Changing a minibinder against a bacterial ABC transporter

The target was an ABC transporter from Gammaproteobacteria, possibly a single domain of it: MNYQLVIQFSLVDAGVEDFERLMMLENELRVVLREKHMVDGHDLGAEKMNIFINTDDPNEAFTLAKDVLIEADLKTILVAYRDFESEEYVFIWPEKFSGEFRIK

The starting minibinder was: MSKSKSSFLHVRGLQVGDERVFFFSTDMDPEILEKIIKIAEKHGYIVYPRSEADKILPNRDNYKLFNQ

The predicted pose of the binder on its target:
């Protein structure tokens, strides 16, 4: 699989409840993505949590991921991907994001 | 209190072969960390301290993500 897709949530004072939510989302993503994509893992810091997905089709992977995300999630996430041989991210969501995408 | 926040989390879980492995920072609040570890274990993760990452993660891309 040539790409890493990242779904990033911005948090304020991340805690135990955020991690519980992350584990539930990761498990749901493993189910909906299992055919062509692979959930590689997660990262949780004070202000961000990331879910990492290995894929050859990042747009399809994100389309499937929307089935487990709720409307509130879509208002707070950034989604981007990179070729594993590149350090530069290509932004997918929100449609008009103009900032920099940073893992941390 | 140099942290300024009630909790500061720095954990990472990932797939290594057929296993789920989980690394934690020693900078975390011990009470919060204990709860996080129990949740990770309930979800099938094998838990290691961050200091063992180099031994567990030979894949360069996984190592970069953890250390970036």

All structures and binding effects here were predicted by computation, and none should be taken as an experimental finding.

The first design, H43A + D61F, left predicted binding about unchanged relative to the starting binder, our reference. On the binder's first helix, His43 had rested against target Met23 and hydrogen-bonded to target Asn27. Alanine kept only the methionine contact, which suggested that the bond was dispensable. Phe61, in the binder's third helix, found no lasting partner. Neither change was kept.

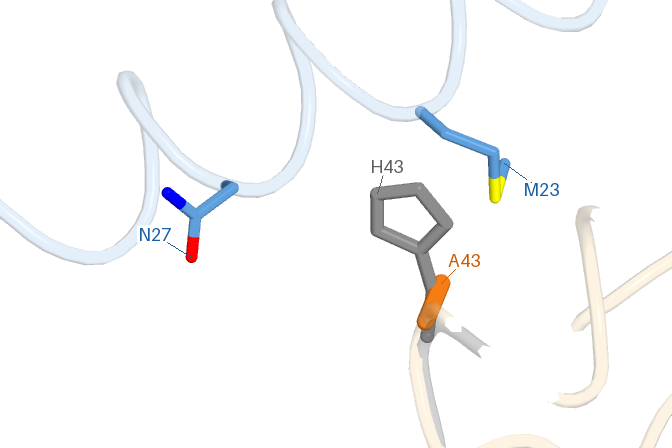
H43A beside target Met23 and Asn27, with the old side chain in gray, the new one in orange and the target's residues in blue. Dashes in these pictures mark polar contacts in a single prediction; only those that persist from model to model count as bonds in the text.

For L9M + L65Q, computed binding was essentially unaltered, so the reference stood. Leu9, in a binder loop, had only grazed target Leu44 and Gly45, whereas the more flexible methionine settled against target Gly15 and Leu44. Binder position 65 brushed target Lys104 both before and after. The closer packing brought no net benefit.

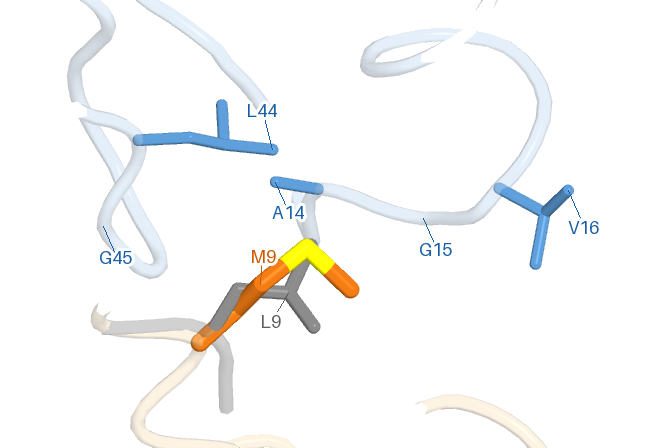
L9M with target Ala14, Gly15, Val16, Leu44 and Gly45.

G13N + Y45L suggested far poorer binding and was dropped. Gly13, in the binder's first strand, had paired backbone to backbone with target His42. Asparagine bonded instead to target Arg30, Val39 and Asp40, the binder shifted, and its strand lost the pairing with target Leu44. In a binder loop, Tyr45 had hydrogen-bonded to target Glu26, Arg30 and His42. Leucine, lacking a hydroxyl, kept only the packing on target Met23. Either change could have done the damage.

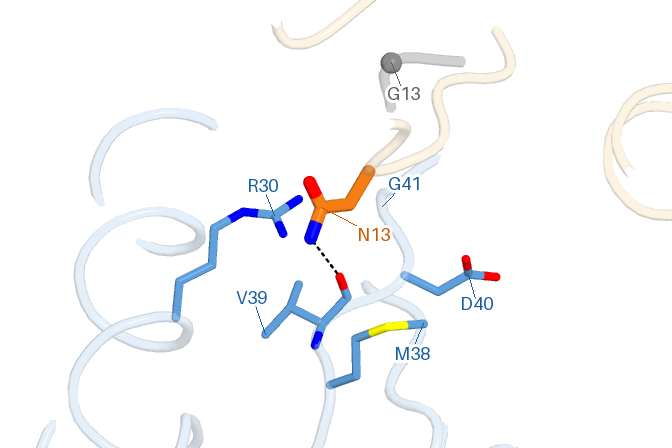
G13N with target Arg30, Met38, Val39, Asp40 and Gly41, the old binder laid onto the new pose.

With H43N + N62H, predicted binding improved, and this design became the reference. The binder's Asn43 did what histidine had done, touching target Met23 and hydrogen-bonding to target Asn27. In the third helix, position 62 gave up a faint contact with target Asp40. A compact amide may have suited the Asn27 site better than a ring, but the contacts did not explain the gain or show which change earned it.

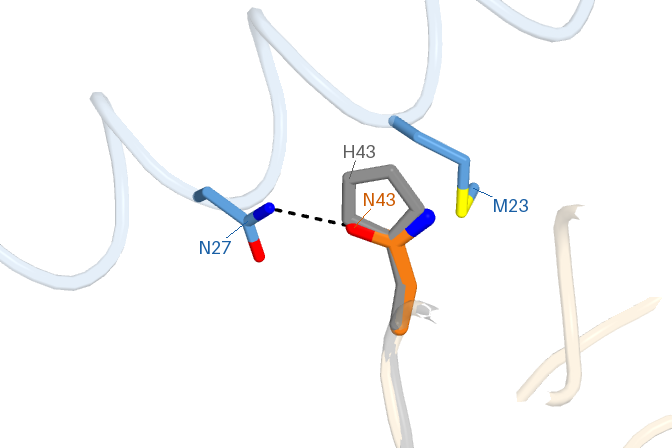
H43N with target Met23 and Asn27.

H10L + K35W was predicted to reduce affinity and was set aside. Position 10, on the binder's first strand, only skimmed target Leu44 and Gly45 with either residue. On the first helix, tryptophan lay against target Val16, as Lys35 had. Both changes put hydrophobic groups in place of polar ones without finding new partners, but the contacts gave no clear cause for the loss.

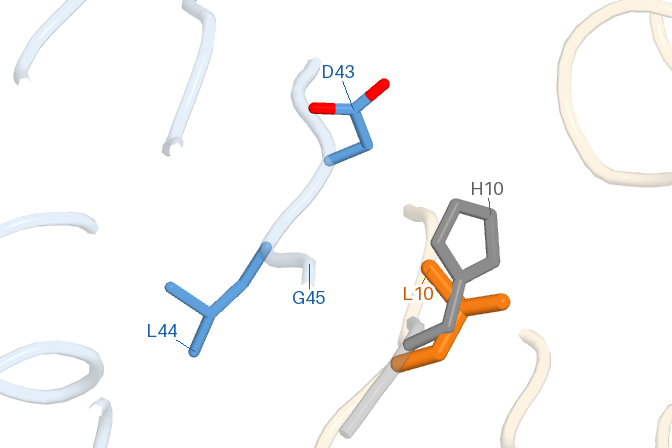
H10L with target Asp43, Leu44 and Gly45.

G13S + R20H + Y63F greatly weakened predicted binding relative to the reference and was discarded. The binder's Ser13 kept the backbone pairing with target His42 and added side-chain contacts to it, but the binder moved and its Tyr45 lost a hydrogen bond to that same histidine. Even serine may have crowded this spot. On the binder's second strand, His20 still lay against target Arg30, without the like-charge pairing of Arg20. Binder position 63 had no stable contact either way.

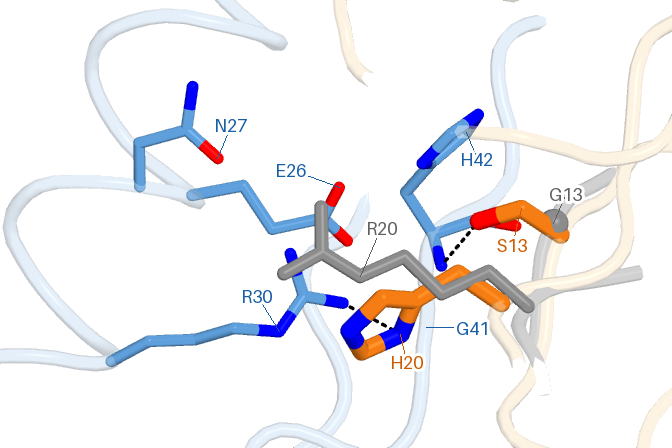
G13S and R20H with target Glu26, Asn27, Arg30, Gly41 and His42.

Computed binding for K35Q + K64A was much the same, and the reference stayed. The binder's Gln35 leaned on target Val16 as lysine had, presumably through the carbons of its side chain, so the positive charge seemed unnecessary. Position 64, in the binder's third helix, did not engage the target before or after.

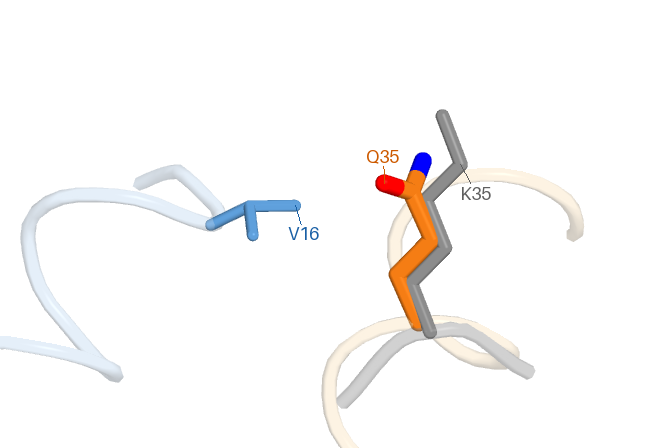
K35Q with target Val16.

The prediction for V11W + N43I pointed to poorer binding, and neither change was kept. Val11, on the binder's first strand, had nestled against target Phe19 and Leu44. Tryptophan kept both and added a hydrogen bond to target His42, but the binder shifted, and its Phe22, Ile39 and Ala40 all came away from Phe19. The bulky ring may have pried that hydrophobic cluster apart. The binder's Ile43 also traded the bond to target Asn27 for contact with target Met24.

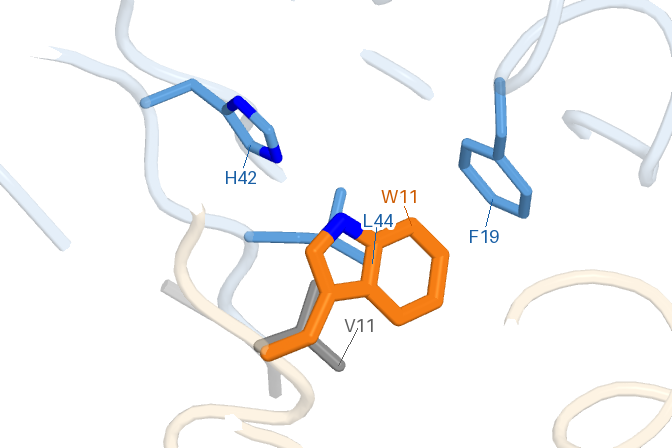
V11W with target Phe19, His42 and Leu44.

With R12N + I32L, modelled binding held steady, as did the reference. On the binder's first strand, Arg12 had stretched across target Phe52, while the shorter asparagine hydrogen-bonded to target Asp43. One interaction apparently stood in for the other. The conservative swap at binder position 32 remained at the fringe of target Val16.

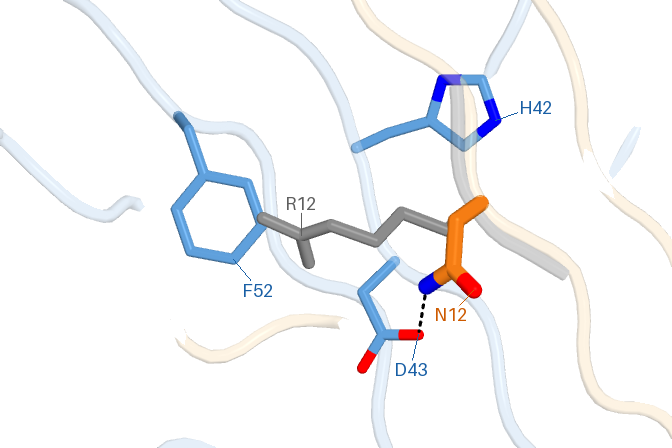
R12N with target His42, Asp43 and Phe52.

K5N + N67D + Q68N came out roughly neutral for predicted affinity and was not adopted. Binder position 5 made no persistent contact. At the other end of the binder, Asp67 gained a backbone hydrogen bond to target Lys104, which position 68 continued to graze. Chain ends are often mobile, which may be why the bond counted for little.

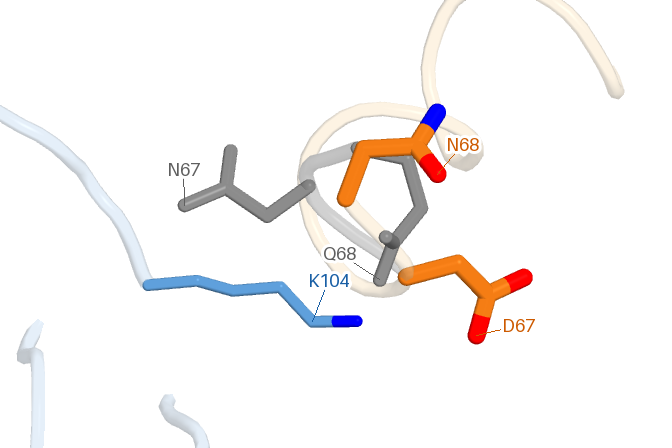
N67D and Q68N with target Lys104, the old binder laid onto the new pose.

R12N + Y45N weakened predicted binding, and the reference was retained. The binder's Asn12 again bonded to target Asp43. Its Asn45, however, scarcely reached target Met23 and lost all of tyrosine's hydrogen bonds to target Glu26, Arg30 and His42. A new salt bridge from binder Arg20 to target Glu26 did not compensate. Since R12N had been tolerated earlier, Y45N was the likelier cause: asparagine offered polarity without tyrosine's reach or ring.

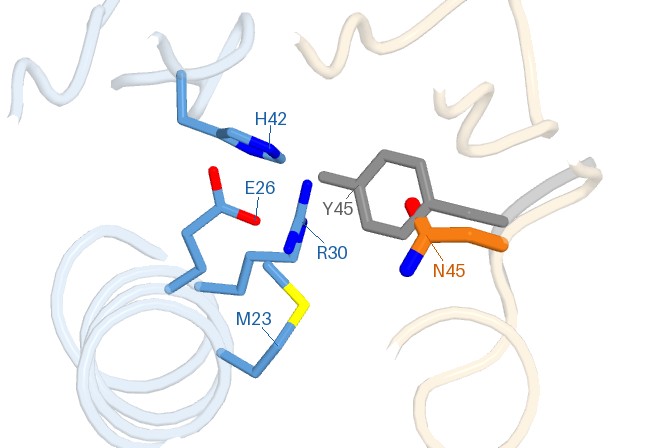
Y45N with target Met23, Glu26, Arg30 and His42.

For V11L + I36K, computed binding was much weaker, and the pair was rejected. The binder's Leu11 kept valine's contacts with target Phe19 and Leu44, and Lys36, on the first helix, kept isoleucine's with target Val16 and Phe19. Elsewhere, binder Tyr45 lost its bond to target His42. Placing a charge in a hydrophobic patch was a plausible cause, though leucine may also have fitted the strand less well than the branched valine.

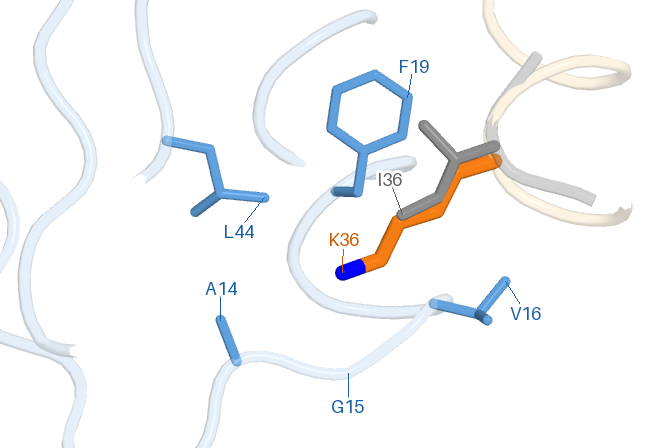
I36K with target Ala14, Gly15, Val16, Phe19 and Leu44.

M1D + K64Y + N67K suggested no real difference in binding, so the reference remained. Binder positions 1 and 64 stayed free of lasting contacts, and Lys67 merely brushed target Lys104. Position 67 had now accepted either charge, as one would expect outside the core of an interface.

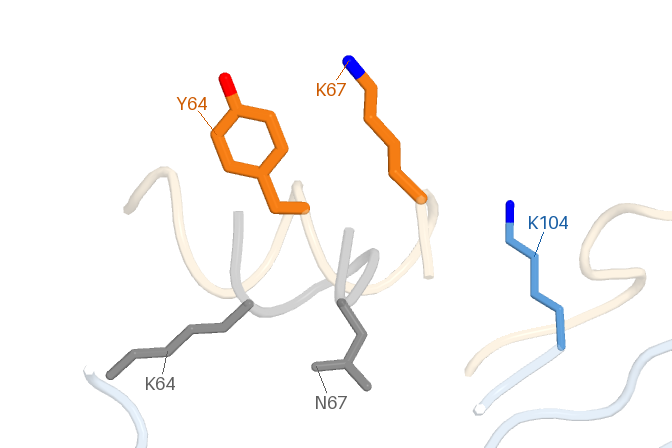
N67K and K64Y with target Lys104, the old binder laid onto the new pose.

With M1Q + F8E + R12V, binding was predicted to improve, giving a new reference. The binder's Val12 packed against target Asp43, where arginine had lain on target Phe52, and binder His10 gained a hydrogen bond to Asp43. Valine favors strands and may have steadied this one. Binder position 8 still only grazed target Ala46, and position 1 made no steady contact, but no design separated the three changes.

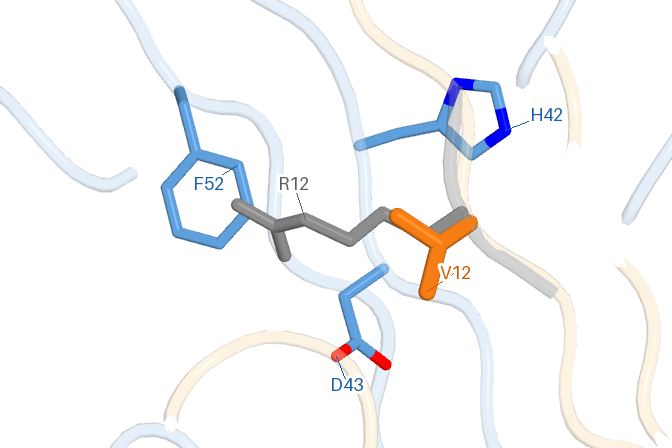
R12V with target His42, Asp43 and Phe52.

V12I + K64R was modelled as affinity-neutral and was not carried forward. The binder's Ile12 sat on target Asp43 just as valine had, consistent with either branched side chain suiting the strand. Binder position 64 exchanged a glancing contact with target Glu87 for one with target Arg82.

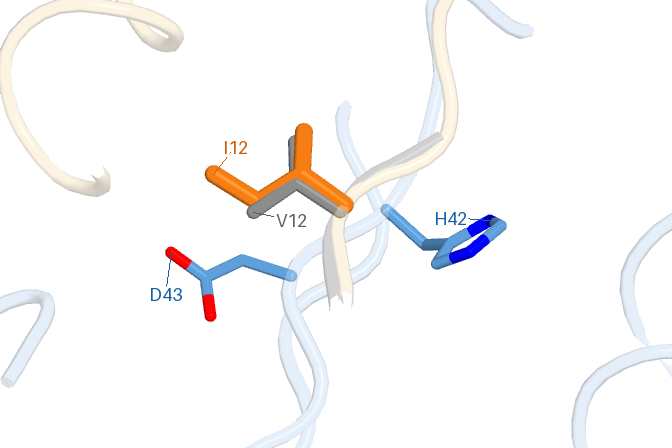
V12I with target His42 and Asp43.

E8K + K64F + L65A left predicted binding about level with the reference, which stayed in place. Reversing the charge at binder position 8 removed a light touch on target Ala46, so glutamate's charge had probably not driven the earlier gain. In the binder's third helix, Phe64 found no partner, and position 65 went from skimming target Asp43 to skimming target Ile103.

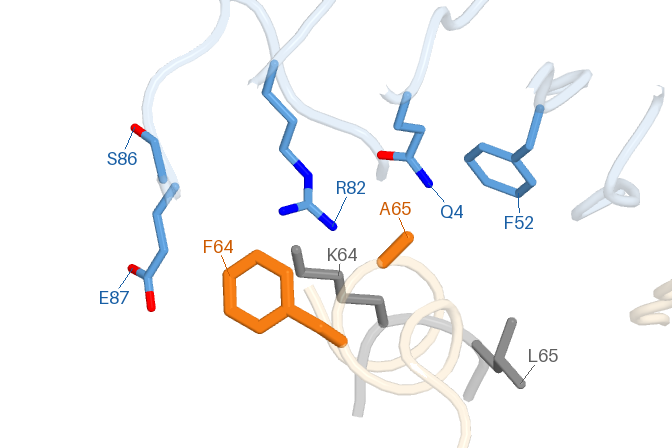
K64F and L65A with target Gln4, Phe52, Arg82, Ser86 and Glu87, the old binder laid onto the new pose.

Computed binding for L9V + F22L was tighter, and this became the reference. Like leucine before it, the binder's Val9 packed against target Ala14 and Leu44 and made a backbone bond to target Ala46. On the second strand, Leu22 kept phenylalanine's contacts with target Phe19 and His42. The smaller side chains may have let the surfaces settle together, but with the partners unchanged, the contacts could not explain the gain or assign it to one change.

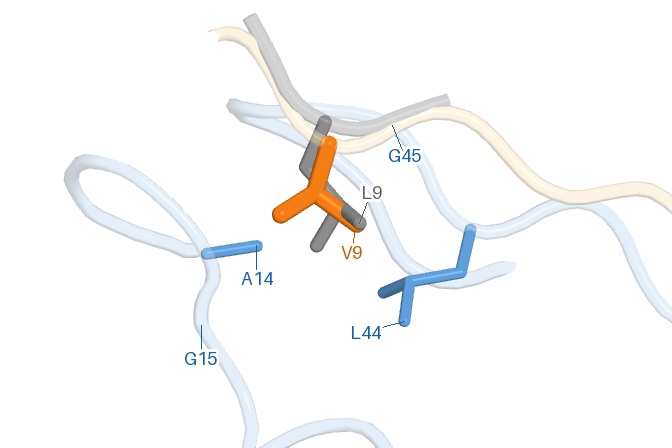
L9V with target Ala14, Gly15, Leu44 and Gly45.

The prediction for S2R + L14Y + L65E indicated unchanged binding, and the reference held. Binder position 2 remained unengaged, and Tyr14, like leucine, only skirted target Asp40 and Gly41. The binder's Leu65 had by now come to rest on target Phe52. Glutamate gave that up for faint contacts with target Ile103 and Lys104, so this packing seemed optional.

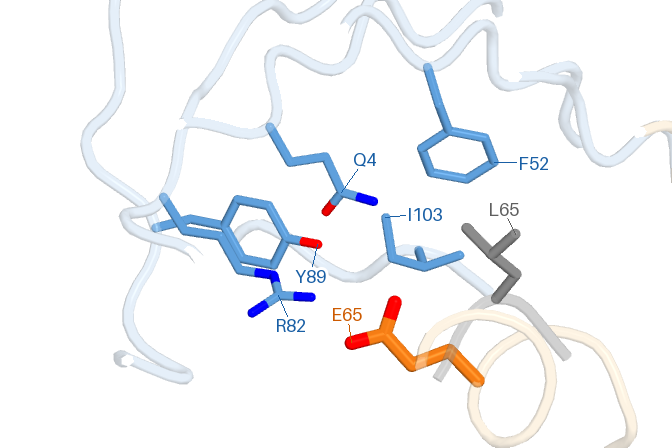
L65E with target Gln4, Phe52, Arg82, Tyr89 and Ile103.

With G13D + R60E, predicted binding weakened sharply, and both changes were dropped. The binder's Asp13 kept the backbone pairing with target His42 but pressed against that residue and brought a negative charge close to target Glu26. Binder Val9 lost its packing on target Ala14 and Leu44, His10 lost its bond to target Asp43, and Glu60 gave up arginine's slight contact with target Asp40. Repulsion may have contributed, but asparagine and serine had also accompanied large losses at position 13, so lack of room was the simpler inference.

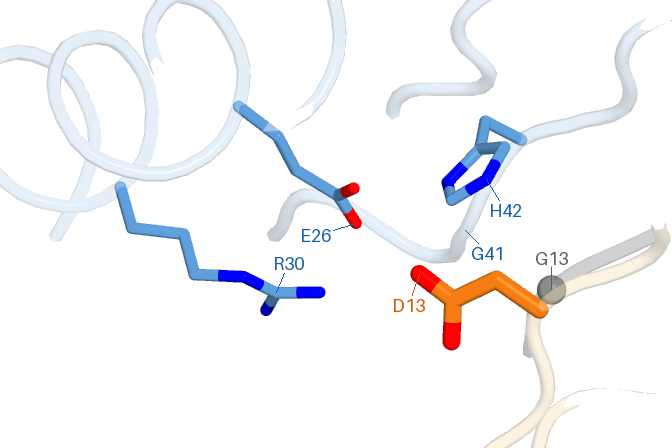
G13D with target Glu26, Arg30, Gly41 and His42.

The best design overall was the reference reached with L9V + F22L, carrying M1Q + F8E + L9V + R12V + F22L + H43N + N62H. It was predicted to bind far better than the starting binder, with a confidently modelled interface. Its sequence was: QSKSKSSEVHVVGLQVGDERVLFFSTDMDPEILEKIIKIAEKNGYIVYPRSEADKILPNRDHYKLFNQ

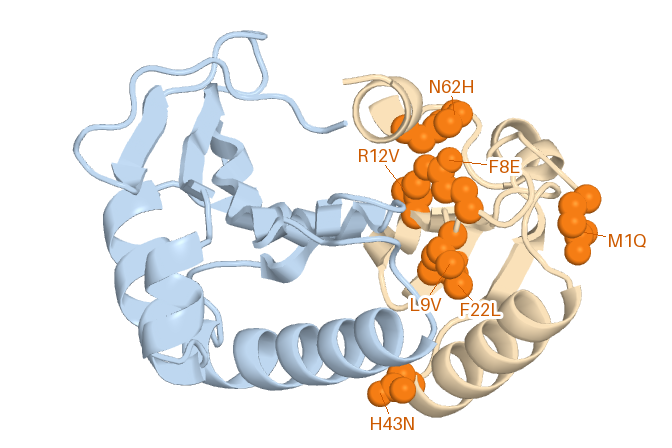
The final complex, with the target in pale blue, the binder in pale orange and the side chains that differ from the start as orange spheres.

So what did this target want? The predictions favored a binder that paired its backbone, through positions 9, 11, 13 and 15, with target Ala46, Leu44, His42 and Asp40. Along that stretch they favored glycine at 13, valine at 9 and 11, and valine or isoleucine at 12. They also favored a hydrophobic cluster of binder Val11, Leu22, Ile36, Ile39 and Ala40 around target Phe19. Next to it, the preferred designs had Asn43 facing target Met23 and Asn27, and Tyr45 laying its ring on Met23 and His42 while bonding to Glu26.

The changes to avoid, although each was tried only in combination, were any side chain at binder position 13, a larger one at 11, a charge at 36 and the loss of tyrosine at 45. The binder's ends and much of its third helix accepted varied chemistry with little predicted effect. Throughout, the predictions favored a close fit along the strand and around target Phe19 over simply adding contacts.